# Fitting a minibinder to a Sphingobacterium immunity protein

A site that mixes exposed hydrophobic side chains with acidic ones poses a chemical problem: a binder must cover the greasy surface without stranding polar groups away from water. The target here, immunity protein 22 of a Sphingobacterium polymorphic toxin system, presents such a mixture. Every structure and effect on binding described here comes from computation, not experiment.

Target sequence: MIYYIYTVIIIQYKHNITFMSWDIVLFNSKQKITDLEEIQEDLLIDTDFFTPIQSYFKRIEVKDNCSTIIGDGFEIDYFVDDKLSSNELLHLYGENAIYEMIKLAKLQGWQIYDSGLDGMIDLNNPSHNGYNRFNEYVDEVLKKSD

Starting 88-residue minibinder: MNLPLNDMEDLQIFAEEAYEIIKETDRISDEEREEILENFEELFELFEEYKKSKSHARYVAKIAGIMHILRMDHPIVRELYFEFKRSR

Initially, the binder's third helix lays Ala57, Val60 and Ala61 against a target patch that includes Val25, Phe27 and Tyr113, while its Arg58, Lys62 and Arg71 pair with acidic side chains. Each trial modifies the working design, the best so far, and is compared with it.

## Trial 1: P4N/D7N

P4N/D7N is computed to be unfavorable and is dropped. In helix 1, binder Asp7 touches target Phe79 and Leu89 and hydrogen-bonds to His91; Asn7 keeps only Phe79. Binder Asn4 reaches target Cys66 and binder Asn6 takes over the histidine, but the backbone bond from binder Leu5 to target Asn65 disappears. Either substitution could be responsible.

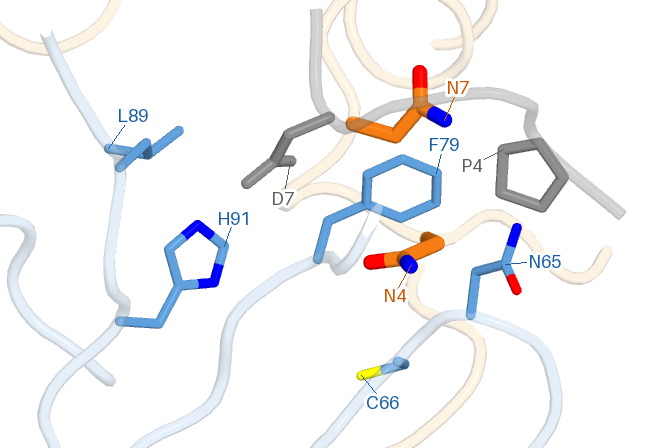
D7N and P4N near target Asn65, Cys66, Phe79 and His91, with old side chains gray, new ones orange and target residues blue. Each close-up shows one of several predicted models, with close polar atoms joined by dashes; the description keeps to bonds found in a majority of the models.

## Trial 2: V60T/K85R

V60T/K85R is computed to be favorable, and both substitutions enter the working design. Thr60, similar in shape to valine, stays against target Val25 and adds a hydrogen bond to Asn87. In helix 4, Lys85 only grazes target Phe79, whereas Arg85 forms a salt bridge with target Asp77. Either new polar contact may help.

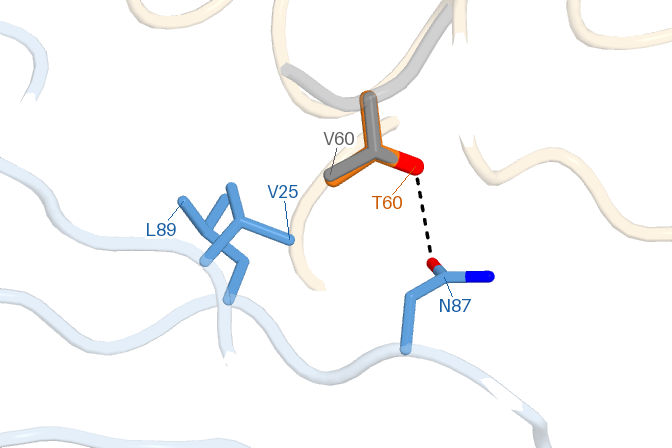
V60T beside target Val25, Asn87 and Leu89.

## Trial 3: L5F/H68L

The computed effect of L5F/H68L is unfavorable, so neither is kept. Phe5 retains its backbone bond and adds packing against target Asn65 and Phe79. Leu68 keeps target Ser115 but trades Gly116 for Trp22 and Phe134, while binder Ala57 leaves target Asn87. The added hydrophobic contact looks helpful and does not explain the result.

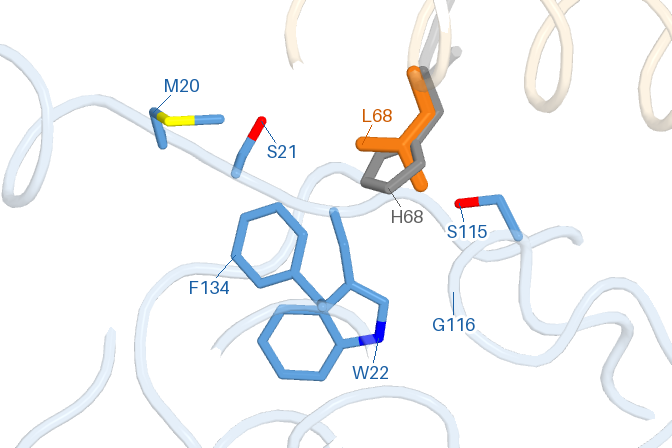
H68L among target Trp22, Ser115, Gly116 and Phe134.

## Trial 4: N6S/D7E/T60V/R71K

Together, N6S/D7E/T60V/R71K are computed to be strongly unfavorable and are discarded. Ser6 remains peripheral, and Glu7 keeps aspartate's partners. Val60 gives up the hydrogen bond to target Asn87, and Lys71 replaces arginine's bonds to target Ser21 with a salt bridge to Asp23. Binder Ser55 and Arg58 also lose hydrogen bonds. These losses may add up, but no single cause is isolated.

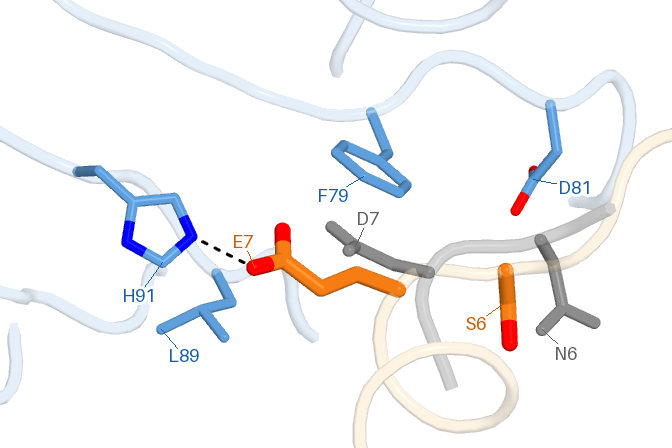
D7E and N6S near target Phe79, Asp81, Leu89 and His91.

## Trial 5: D7V/A61L/H68L/Y81H

D7V/A61L/H68L/Y81H is computed to be strongly unfavorable, and the working design stands. The variant cannot be placed reliably on the target, so its contacts are unknown. Valine's side chain cannot reproduce the hydrogen bond from binder Asp7 to target His91, but any of the substitutions could contribute.

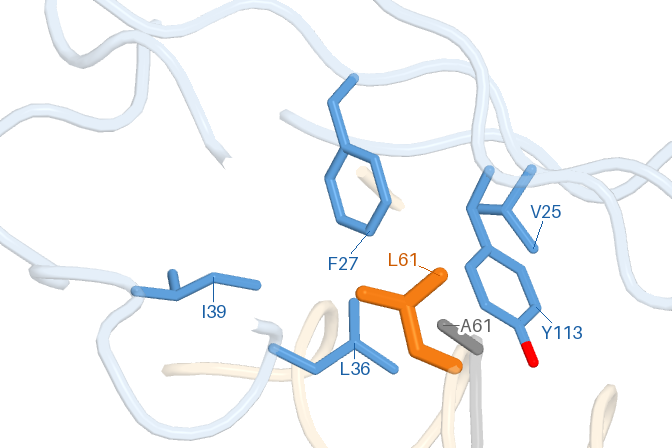
A61L, with the variant laid onto the earlier design's pose, near target Phe27, Leu36 and Tyr113.

## Trial 6: H68N/R71K

H68N/R71K comes out about neutral in the computation and is not adopted. Asn68 holds target Ser115 but releases Gly116. Lys71 loses the bonds to target Ser21, instead touching Met20 and pairing with Asp23. Lysine is tolerable in this company, which suggests it does not alone explain trial 4.

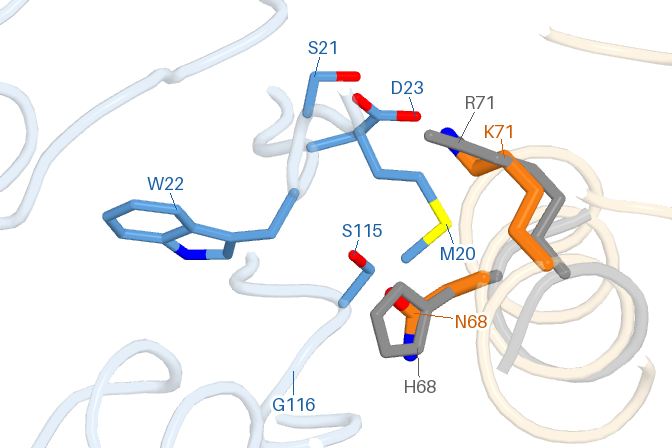
R71K and H68N near target Met20, Ser21, Asp23 and Ser115.

## Trial 7: G65H

On its own, G65H is computed to be favorable and is carried forward. Gly65, in helix 3, scarcely reaches target Tyr113 and Ser115. Histidine spans the gap, hydrogen-bonding to the backbone of target Ser115 and resting against Asp118. These contacts probably explain the gain, although replacing flexible glycine may also steady the helix.

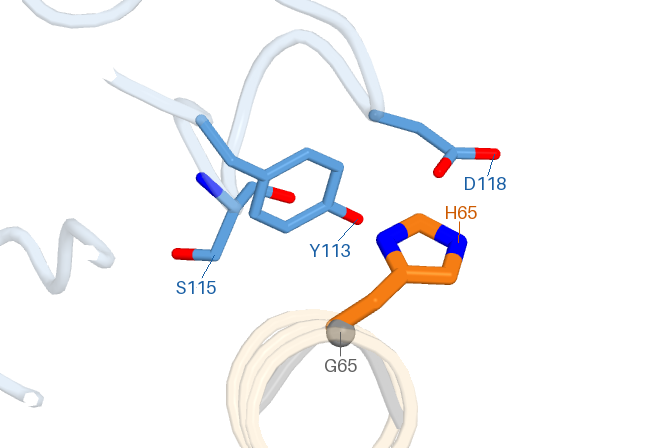
G65H facing target Tyr113, Ser115 and Asp118.

## Trial 8: T60V/H65R

With T60V/H65R, the computed change is favorable, giving a new working design. Arg65 keeps the bond to the target's Ser115 backbone, adds the Gly116 backbone and forms a salt bridge with Asp118. Val60 gives up threonine's hydrogen bond to target Asn87, so that bond appears dispensable here. Arginine's contacts are a plausible but unisolated source of the gain.

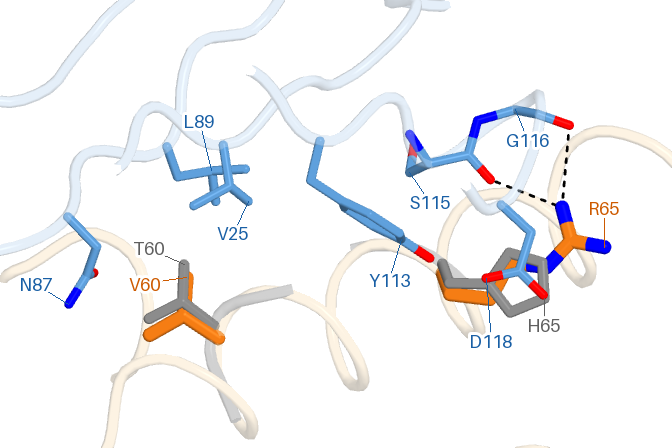
H65R and T60V with target Val25, Asn87, Ser115, Gly116 and Asp118.

## Trial 9: R71G

R71G is computed to be unfavorable, so arginine stays. Arg71 lies against target Met20, hydrogen-bonds to Ser21 and pairs with Asp23; glycine leaves only glancing contact. The binder also shifts, and its distant Asp7 loses target Phe79 and Leu89. The arginine thus seems to help position the whole binder.

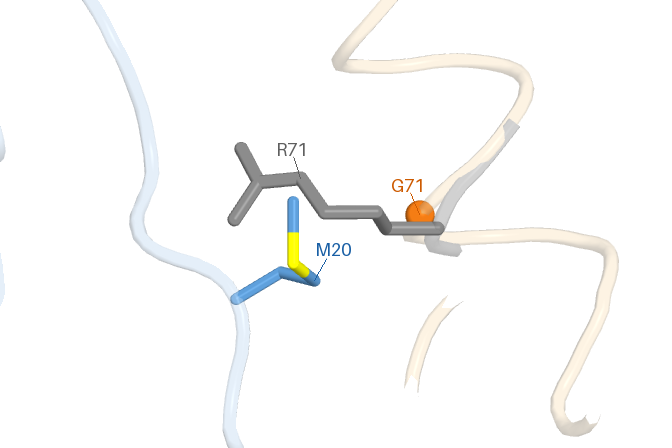
R71G near target Met20, with the old binder laid onto the new pose.

## Trial 10: S55Y/R65L

The pair S55Y/R65L is computed to be unfavorable and is set aside. Tyr55 touches target Glu41, as serine does. Leu65 still meets target Asp118 but forms neither the salt bridge nor the bonds to the Ser115 and Gly116 backbone. Covering those polar groups without bonding to them is a likely cost, though tyrosine may contribute.

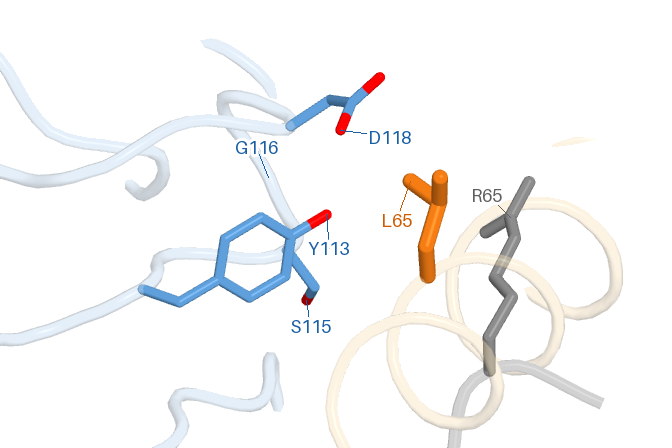
R65L beside target Ser115, Gly116 and Asp118.

## Trial 11: D10Y/R71E

For D10Y/R71E the computed outcome is unfavorable, and neither is retained. Tyr10 contacts target Phe79, as aspartate does. Glu71 keeps target Met20 but loses the Ser21 bonds and puts a negative charge beside Asp23. Turning a salt bridge into repulsion is the likelier explanation, consistent with trial 9.

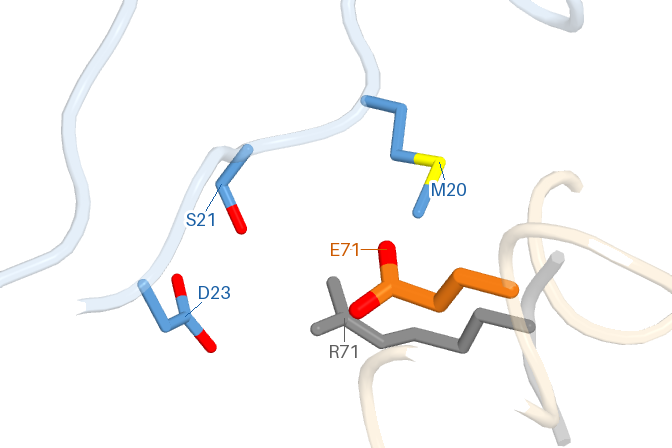
R71E near target Met20, Ser21 and Asp23.

## Trial 12: D10L/H56G/Y59E/R65H

D10L/H56G/Y59E/R65H is computed to be favorable, and all four join the working design. Leu10 offers target Phe79 a hydrophobic neighbor in place of a charged one. Binder position 56 remains marginal, and position 59 has no stable partner before or after. His65 keeps the bond to target Ser115 but surrenders the Gly116 bond and Asp118 salt bridge. Leucine, or new backbone bonds from binder Ser55 to target Glu41 and Asn87, may compensate.

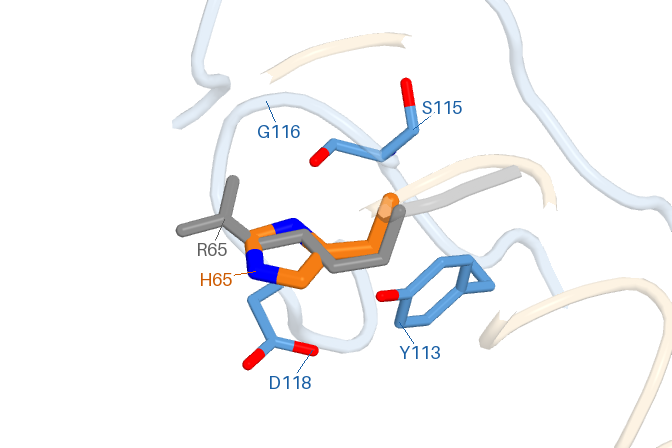
R65H beside target Ser115, Gly116 and Asp118.

## Trial 13: D7L/A57V

Combining D7L/A57V is computed to be unfavorable, leaving the working design unchanged. Leu7 preserves contact with target Phe79, Leu89 and His91 but loses the hydrogen bond to the histidine. Val57 adds target Ile39 to alanine's neighbors, Phe27 and Asn87. The backbone bond to target Asn65 moves from binder Leu5 to Pro4. Lost polarity or added bulk could be at fault.

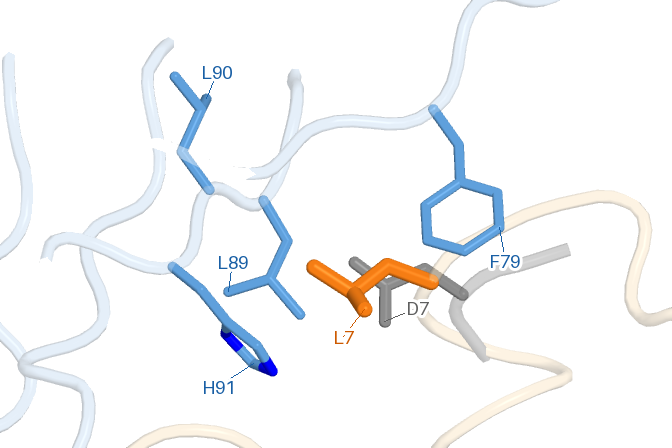
D7L against target Phe79, Leu89 and His91.

## Trial 14: A61W

A61W is computed to be roughly neutral, so alanine remains. Ala61 touches target Leu36 and Tyr113; tryptophan also reaches Phe27, Ile33, Asp35, Ile39 and Met120 and hydrogen-bonds to Asp118. Meanwhile, binder Asp7, Ser55 and Ala57 lose contacts. There is evidently room for a large ring, but accommodating it may cost as much as it gains.

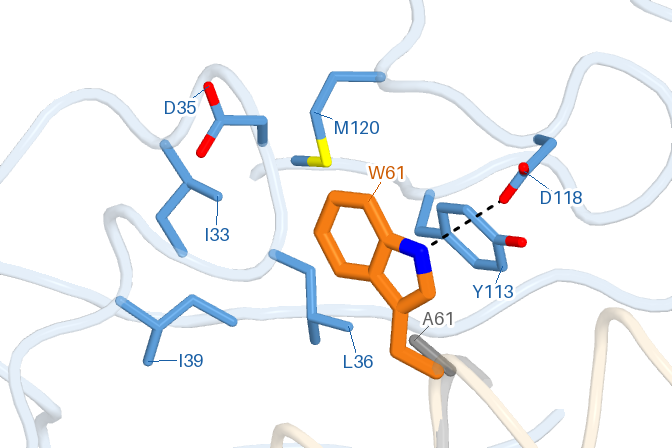
A61W among target Ile33, Leu36, Ile39, Tyr113, Asp118 and Met120.

## Trial 15: N6A/M72A

N6A/M72A makes little computed difference and is not carried forward. Binder position 6 stays peripheral. Met72 nestles among target Ile17, Met20, Trp22 and Phe134 and makes a backbone hydrogen bond to Tyr13, whereas Ala72 merely brushes that region. The contacts do not explain why losing so much costs so little.

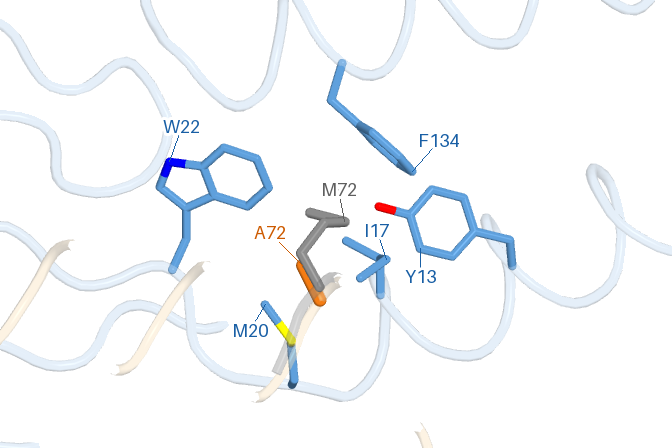
M72A near target Tyr13, Ile17, Met20, Trp22 and Phe134.

## Trial 16: D7N/T25S/H65F/M72R

D7N/T25S/H65F/M72R is computed to be unfavorable and is dropped. Asn7 bonds to the target's Leu89 backbone instead of His91, and Phe65 loses histidine's bond to target Ser115. Arg72 abandons methionine's hydrophobic neighbors without finding a lasting partner, while binder position 25 stays off the interface. Several losses coincide, so none can be singled out.

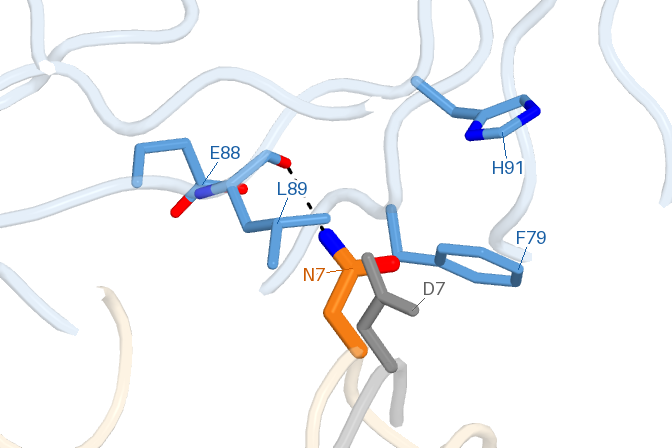
D7N near target Phe79, Leu89 and His91.

## The resulting design

The best design comes from trial 12 and carries D10L/H56G/Y59E/G65H/K85R relative to the start. Its interface is confidently modelled, and its predicted binding is far more favorable than the starting design's.

Final sequence: MNLPLNDMELLQIFAEEAYEIIKETDRISDEEREEILENFEELFELFEEYKKSKSGAREVAKIAHIMHILRMDHPIVRELYFEFRRSR

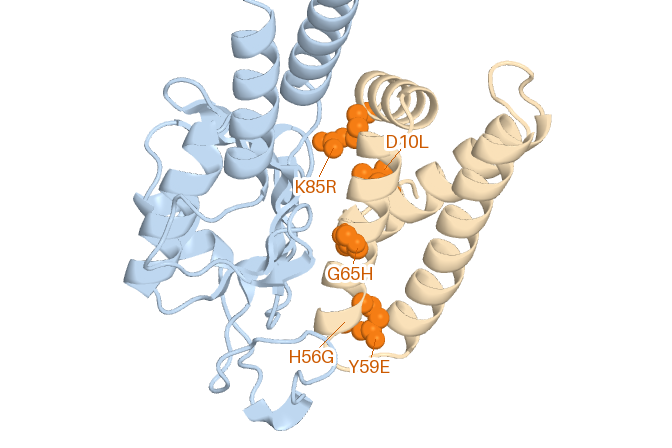
The whole final complex, with the target pale blue, the binder pale orange and side chains that differ from the start as orange spheres.

## What this target wants from a binder

The predictions favor a compact hydrophobic center flanked by polar anchors. Binder Ala57, Val60 and Ala61 cover target Val25, Phe27, Leu36 and Tyr113; threonine also serves at position 60, and tryptophan at 61 brings no net gain. The best-supported anchors are Arg71, facing target Ser21 and Asp23, and a hydrogen-bond donor at binder position 65, histidine or arginine, facing the target's Ser115 backbone.

Evidence from combined substitutions favors binder Asp7 at target His91, Leu10 at target Phe79 and Arg85 at target Asp77. Every variant replacing Asp7 is computed to be unfavorable, though none changes it alone. Binder Arg58 and Lys62 pair with target Glu37 but are untested.

The predictions argue against glycine or an acid at binder position 71 and, less directly, against nonpolar side chains at 7, 65 and 68. Throughout, extra contact alone is a poor guide to predicted binding.